The target was a bacterial BMC domain-containing protein, from the family that builds microcompartment shells. Its site combined a largely nonpolar helical face with neighboring strands and loops. The binder was an antibody Fv, numbered sequentially along each chain.

Target sequence: MKAIGMIETKGLVGAIEAVDSMVKSANVEVLGLQQSGGGLVAVFVQGDVGAVKAAIDAGAASVKKVSEIVSVHIIARPSEETMKVLPAWDKPAKGK

Starting heavy and light chains: VH: EVQLEESGPELVKPGASVKISCKASGYNITSYLMNWLRQKPGQGLEWIGWVYRFLIVYNEKFKDKATLTADTSSSIVYMHLSSLTSDDNAVYFCTRLDLLSEEDYWGEGTLLTVSS VL: DILMTQTPLSLPVSLGDQASISCRSSQSLLYSKDDNDLEWYLQKPGQSPTLLIYKASNRASGVPDRFSGSGSGTDFTLKISRVEAEDLGVYYCFQLFSPPATFGAGTKLEVK

The two are predicted to dock like this:
Amino acid sequence: MKAIGMIETKGLVGAIEAVDSMVKSANVEVLGLQQSGGGLVAVFVQGDVGAVKAAIDAGAASVKKVSEIVSVHIIARPSEETMKVLPAWDKPAKGK
Amino acid sequence: EVQLEESGPELVKPGASVKISCKASGYNITSYLMNWLRQKPGQGLEWIGWVYRFLIVYNEKFKDKATLTADTSSSIVYMHLSSLTSDDNAVYFCTRLDLLSEEDYWGEGTLLTVSS
Amino acid sequence: DILMTQTPLSLPVSLGDQASISCRSSQSLLYSKDDNDLEWYLQKPGQSPTLLIYKASNRASGVPDRFSGSGSGTDFTLKISRVEAEDLGVYYCFQLFSPPATFGAGTKLEVK
Repeated sequence: MKAIGMIETKGLVGAIEAVDSMVKSANVEVLGLQQSGGGLVAVFVQGDVGAVKAAIDAGAASVKKVSEIVSVHIIARPSEETMKVLPAWDKPAKGK
Repeated sequence: EVQLEESGPELVKPGASVKISCKASGYNITSYLMNWLRQKPGQGLEWIGWVYRFLIVYNEKFKDKATLTADTSSSIVYMHLSSLTSDDNAVYFCTRLDLLSEEDYWGEGTLLTVSS
Repeated sequence: DILMTQTPLSLPVSLGDQASISCRSSQSLLYSKDDNDLEWYLQKPGQSPTLLIYKASNRASGVPDRFSGSGSGTDFTLKISRVEAEDLGVYYCFQLFSPPATFGAGTKLEVK
């Protein structure tokens, strides 16, 4: 199983900054965004554990410049049961 | 110079589908959120959803009505509207509403008329 | 969903009057210590909306200084110091702090 990383921010501004920074900084796939209530927005990424750690470090550093981080999590080896509790996202819009 | 060019007015029958386009020029569309809004005659504005890079976020109200896609190579964002009824009569706007920018850009709007 | 409540819904004025429009959000729009994800738009008849104020208090490019925005958290105000004919139309507050993005119902600024 690939590793999963998450950054949760206060509002969408931080979430968008996190996406941009993480994708530019490491070879990770953005799984999606999830609202967790109270205006909190979480961004989920997946990739090799080293890439996820690098993405989360870069993303958190960038988000702190523009917004408030609520939480950060990395699951290096998620179980099949863990994967089942993640939101089911549609495929992102295709970019060419 | 940033421009958003929407496809022209649509007149369709109930039950049909339509695909509205928004061609962006003067910037890289992967750098900004592209939003879709609608405005029914004499009413306020409703947010349908946005596209950003690989992400799409929908207003739950429109999740079964609208499908958003993008072709980054041609700089066009699309909105497919299905199972149209007269309740879908509105002007549909594409907009660049970027949370990290002090500037917004709007298409001229696409008038959709669903006639009986 | 974040509810955006504008008051008044209709604001008749004489040209040259001061106008004040309130917007209240159902939850805080602060995304950092000092910044609010709150915008004000003006829509003139037959036109697309245009941005007036971003981050609650910053005037967009080309917006006259008679427009000012204030407020933080859940309570926001747009003021027009002296209303001109070109200011007539419908004013909307808007948040994209948390999806779904929402607008207020609008305030129609019109001549008495």

All structures and binding effects were computed, and only experiments could confirm them. Each round modified the working design, initially the starting Fv, which was replaced only when a variant was predicted to bind better.

Round 1 tested heavy Y52→L/light D37→N. The tyrosine had packed against target I16 and V19, while the aspartate grazed target V13. Predicted binding was far worse. No reliable pose emerged, but leucine may have covered the helix less well than the ring.

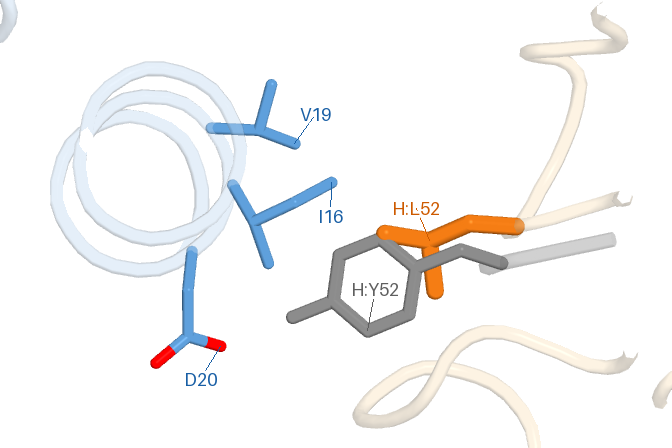
Heavy Y52→L near target I16, V19 and D20, with the old side chain gray, the new one orange and target residues blue. In every panel, a dashed line is a polar contact in that particular model; the text follows the consensus of the predictions, so the two can differ.

In round 2, heavy R53→Y/light Y31→N replaced an arginine salt-bridged to target D20, near target K24, and a tyrosine that packed on target V13 and S67 and hydrogen-bonded to the S67–E68 backbone. The variant was predicted to bind far more weakly. Its placement was uncertain; losing either the charge pair or the aromatic packing could have been responsible.

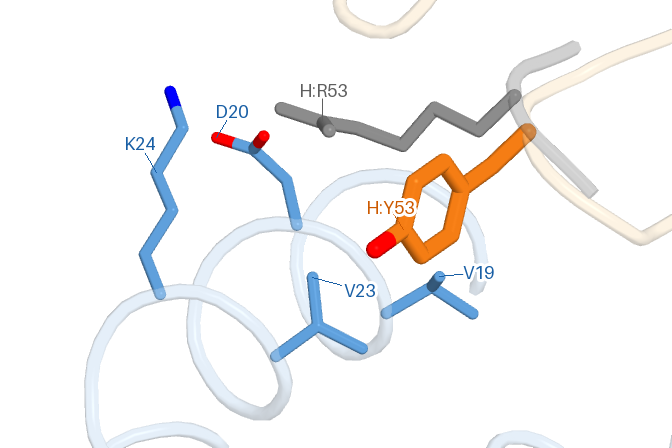
Heavy R53→Y near target D20, V23 and K24.

Round 3 introduced light S32→R/light P99→G. The serine had brushed target V66 and S67; the proline packed on target Q35 and shared a backbone hydrogen bond with it. The variant performed worse than the working design in the predictions. Arginine packed on V66 and S67 and bonded to the backbone of target K65 and V66, while heavy L100 also reached V66. Glycine kept the Q35 bond without the packing, and its flexibility may have outweighed those gains.

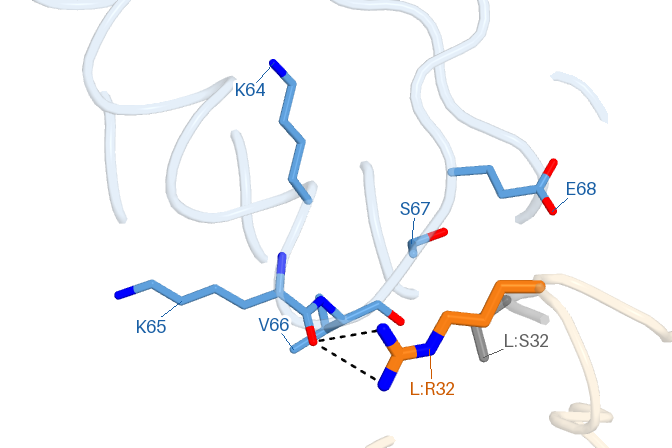
Light S32→R near target K65, V66 and S67.

Round 4, heavy L33→F/light L30→F, enlarged leucines that rested on target I16 and skimmed target K10, respectively. This seemed to hurt predicted binding severely. No dependable complex was obtained, possibly because a ring crowded the interface.

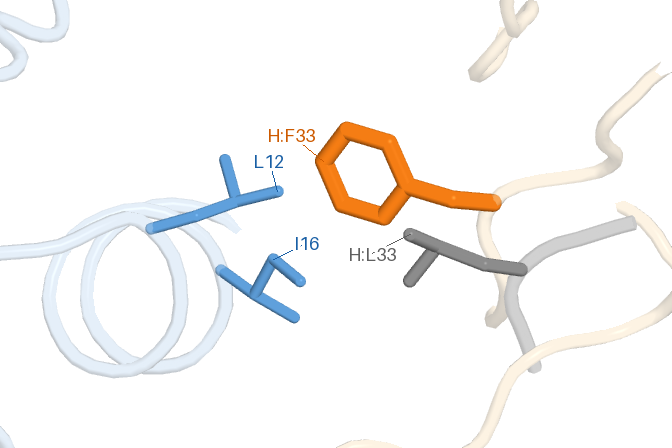
Heavy L33→F near target L12 and I16.

Round 5 paired light Y31→V/light S98→N, changing the tyrosine at target V13 and S67 and a serine hydrogen-bonded to target Q35. The target was expected to be held far more weakly. The pose was unresolved, though valine plausibly lacked the tyrosine's reach.

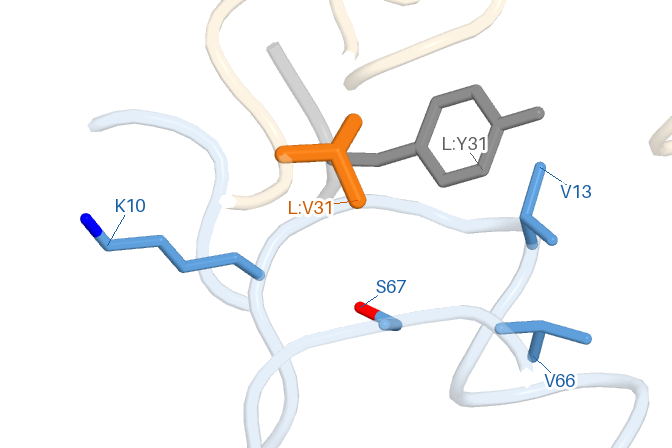
Light Y31→V near target V13, V66 and S67.

In round 6, heavy Y52→M/heavy L99→I altered the ring over target I16 and V19 and a leucine against target L12 and V13. The substitutions sharply reduced computed binding, leaving no trustworthy pose. Both replacements were hydrophobic, suggesting that shape also mattered at one or both positions.

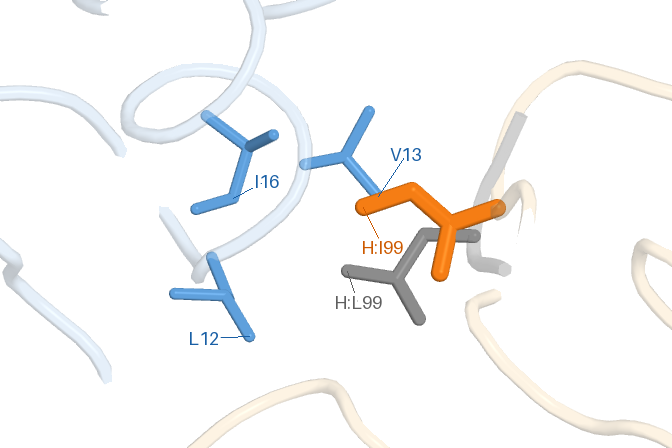
Heavy L99→I near target L12, V13 and I16.

Round 7 combined heavy V51→T/heavy L99→N, at a valine without lasting target contact and the leucine on target L12 and V13. The prediction was far worse. Threonine also stayed clear of the target, and asparagine only grazed V13, so a polar amide probably suited this nonpolar patch poorly.

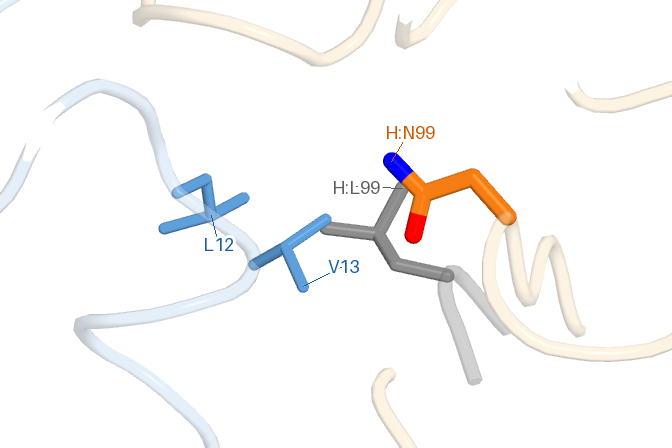
Heavy L99→N near target L12 and V13.

Round 8 tested heavy Y52→W/heavy L55→I. The tyrosine had covered target I16 and V19, and the leucine lay among target V19, V30, G32 and L33. Modelled binding was much weaker, with no settled pose. The larger ring or the branch closer to the backbone may have disturbed the fit between helix and strand.

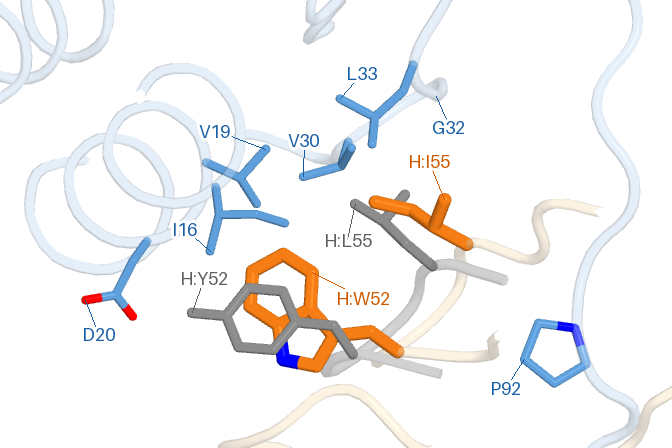
Heavy Y52→W/heavy L55→I near target I16, V19, V30 and L33.

In round 9, light Y31→W/light L96→F enlarged the tyrosine at target V13 and S67 and a leucine touching target L12. The variant fell far below the working design in predicted binding. It could not be placed reliably, and crowding was only a possible explanation.

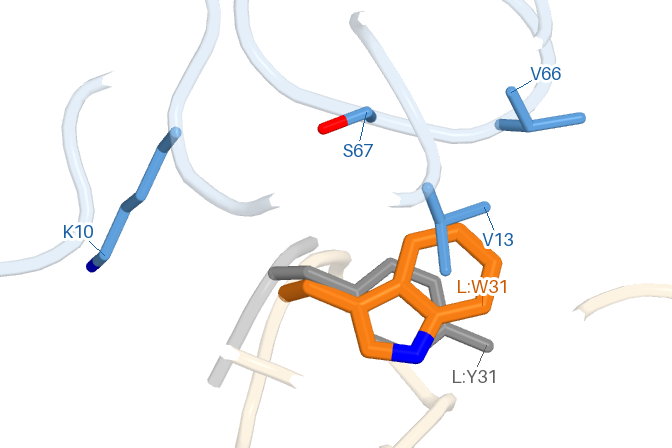
Light Y31→W near target V13, V66 and S67.

Round 10, heavy L99→N/light L96→Y, replaced two leucines on target L12, the heavy one also touching target V13. This appeared to damage modelled binding badly. No credible pose resulted; polar groups may again have been unsuitable around L12.

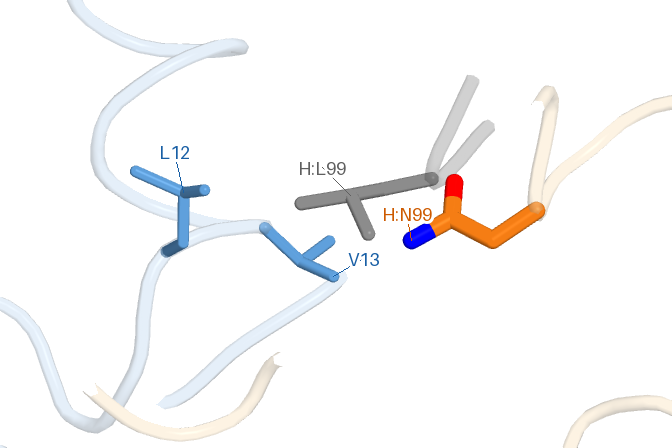
Heavy L99→N, overlaid on the earlier design's pose, near target L12 and V13.

Round 11 introduced light L30→D/light S98→H, where the leucine had skimmed target K10 and the serine bonded to target Q35. A far weaker hold was predicted. Without a reliable pose, there was no evidence that aspartate paired with K10, and histidine may have been too bulky.

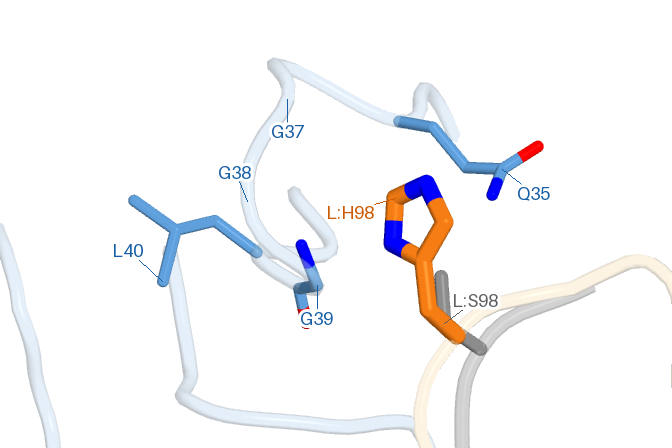
Light S98→H, overlaid on the earlier design's pose, near target Q35, G38 and G39.

In round 12, heavy F54→W/light S98→T changed a phenylalanine grazing target P92 and the serine bonded to target Q35. Computed binding stayed about the same, so neither was retained. Tryptophan packed on target V23 and V30, while threonine traded the hydrogen bond for packing on target G39. Gains and losses may have cancelled.

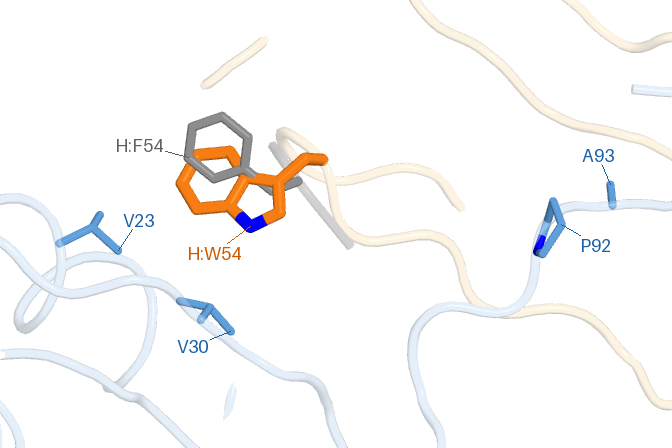
Heavy F54→W near target V23, V30 and P92.

Round 13 tested heavy L33→N/light F97→L. The leucine had contacted target I16; the phenylalanine lay on target K10, G11 and G39, its backbone bonded to that of target L12. The predicted result was far worse, without a dependable pose. Either polarity beside I16 or loss of a flat ring against the glycines could have explained it.

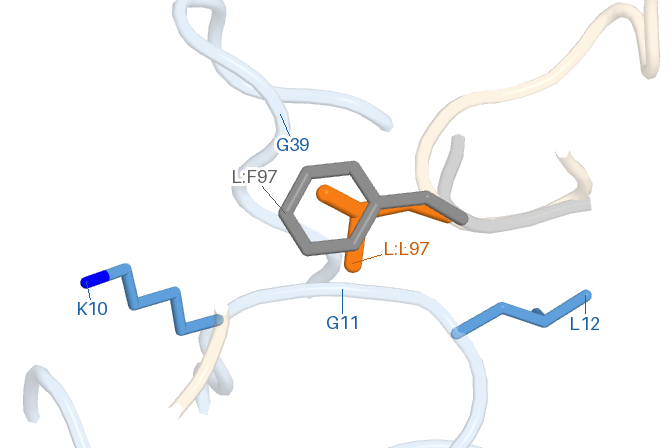
Light F97→L, overlaid on the earlier design's pose, near target K10, G11, L12 and G39.

Round 14, heavy S31→D/light S98→T, changed a serine with no persistent contact and the serine bonded to target Q35. The variant was predicted to bind more strongly and became the working design. Threonine packed on target G39 and heavy L100 gained target V66, but aspartate sat near the like-charged target D20. Added packing may have helped, although threonine had brought no net gain with its round 12 partner, and the contacts did not explain any benefit from aspartate.

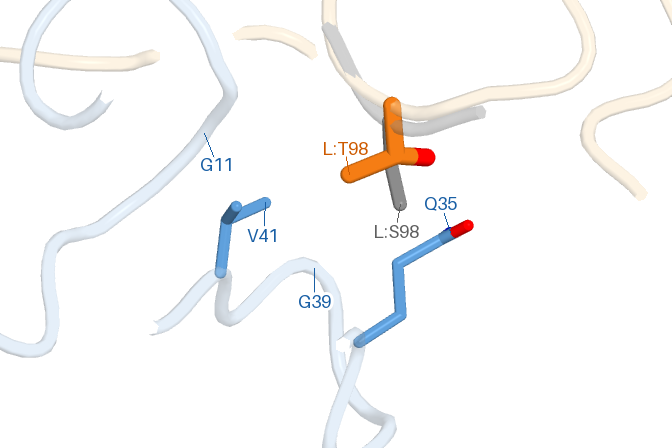
Light S98→T near target Q35, G39 and V41.

Round 15 applied heavy I56→L/light Y31→W to this design, at an isoleucine on target P92 and the tyrosine beside target V13, S67 and E68. The variant performed far worse in the predictions. Leucine spread over target D90, K91 and P92. Tryptophan retained the V13 and S67 contacts but lost the E68 backbone bond. Heavy L100 left target V66, and heavy D31 left the vicinity of target D20. The larger ring may have shifted the loops.

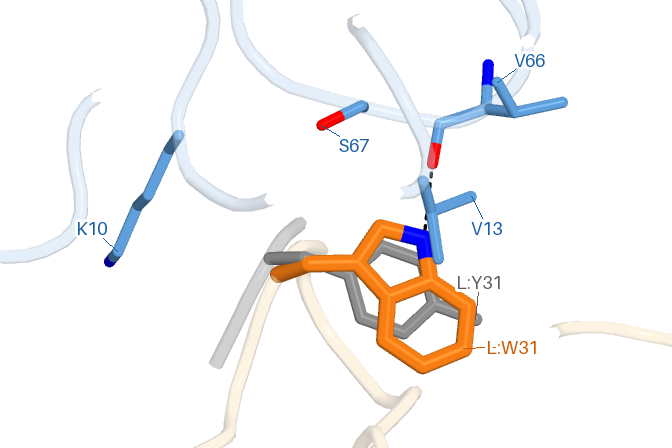
Light Y31→W near target V13, V66 and S67.

In round 16, heavy F54→V/light P99→N replaced the phenylalanine grazing target K91 and P92 and the proline against target Q35. This seemed to help predicted binding, and both were carried forward. Valine packed on target V30, and asparagine preserved the backbone bond to Q35, whose packing passed to light T98. Heavy D31 gained a salt bridge with target K24. The interface may have seated better overall, but neither substitution could be credited alone.

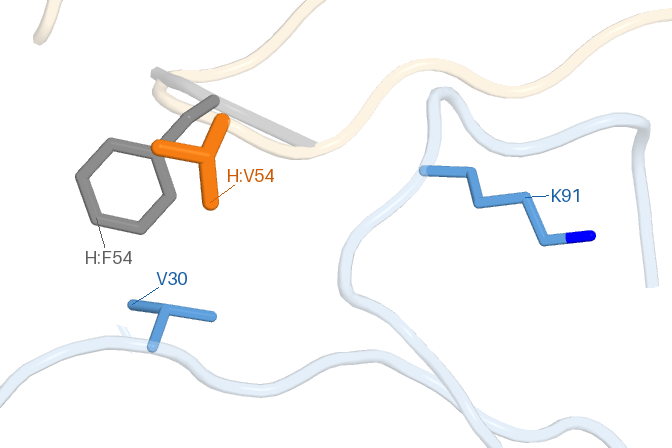
Heavy F54→V near target V30 and K91.

Round 17 tested heavy D31→E/light F97→N, changing the aspartate paired with target K24 and the ring on target K10, G11 and G39. The target was expected to be held far more weakly. Glutamate made no lasting contact. Asparagine touched target G11 and V13 and bonded to the L12–V13 backbone, but left K10 and G39. Heavy L99 lost target L12, and light Y31 lost its target S67 packing and E68 bond. New contacts from heavy W50, heavy V57 and light N99 apparently did not offset these losses and the missing salt bridge.

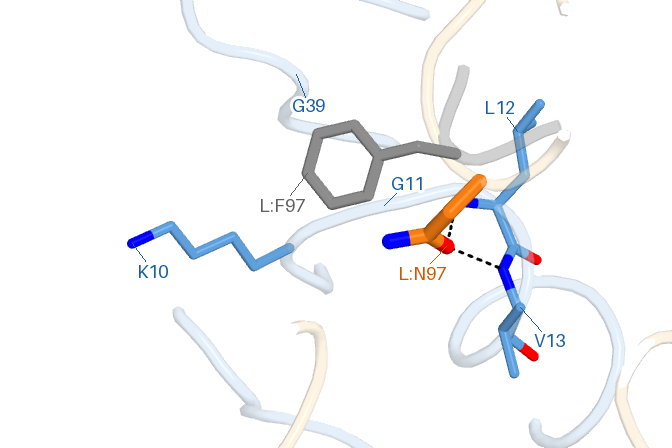
Light F97→N near target K10, G11, L12, V13 and G39.

The best design was that of round 16, carrying heavy S31→D/heavy F54→V/light S98→T/light P99→N. It had a confidently modelled interface and was predicted to bind far better than the start.

Final heavy and light chains: VH: EVQLEESGPELVKPGASVKISCKASGYNITDYLMNWLRQKPGQGLEWIGWVYRVLIVYNEKFKDKATLTADTSSSIVYMHLSSLTSDDNAVYFCTRLDLLSEEDYWGEGTLLTVSS VL: DILMTQTPLSLPVSLGDQASISCRSSQSLLYSKDDNDLEWYLQKPGQSPTLLIYKASNRASGVPDRFSGSGSGTDFTLKISRVEAEDLGVYYCFQLFTNPATFGAGTKLEVK

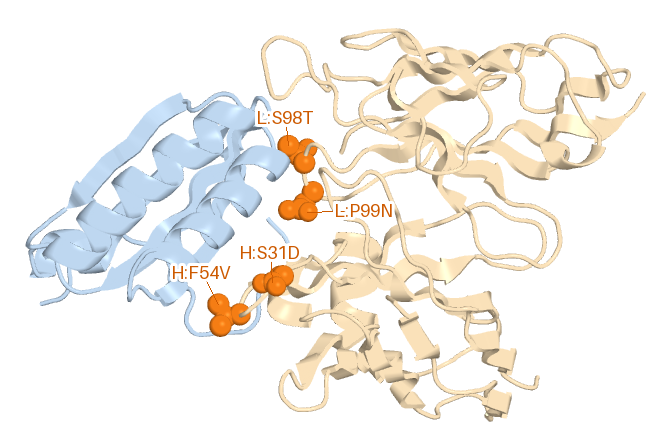
The final complex, with the target pale blue, the binder pale orange and side chains differing from the start as orange spheres.

Although paired substitutions left individual effects uncertain, the predictions favored a closely fitted hydrophobic core. Heavy L33, L99 and L100 and light L96 covered target L12, V13 and I16. Heavy W50, Y52, V54 and L55 supplied rings and aliphatic side chains across target L12, I16, V19, V30 and L33. Light F97 laid a ring on the glycine-rich patch, and light Y31 joined aromatic packing to backbone bonding at target S67 and E68.

At the edge, the favored design matched heavy R53 to target D20 and heavy D31 to target K24, with compact polar light T98 and N99 beside target Q35. The predictions argued against polar replacements in the core, reshaping its leucines, or exchanging heavy Y52, light Y31 or light F97, even for other hydrophobic residues. The predicted gains came from peripheral changes that left those residues intact.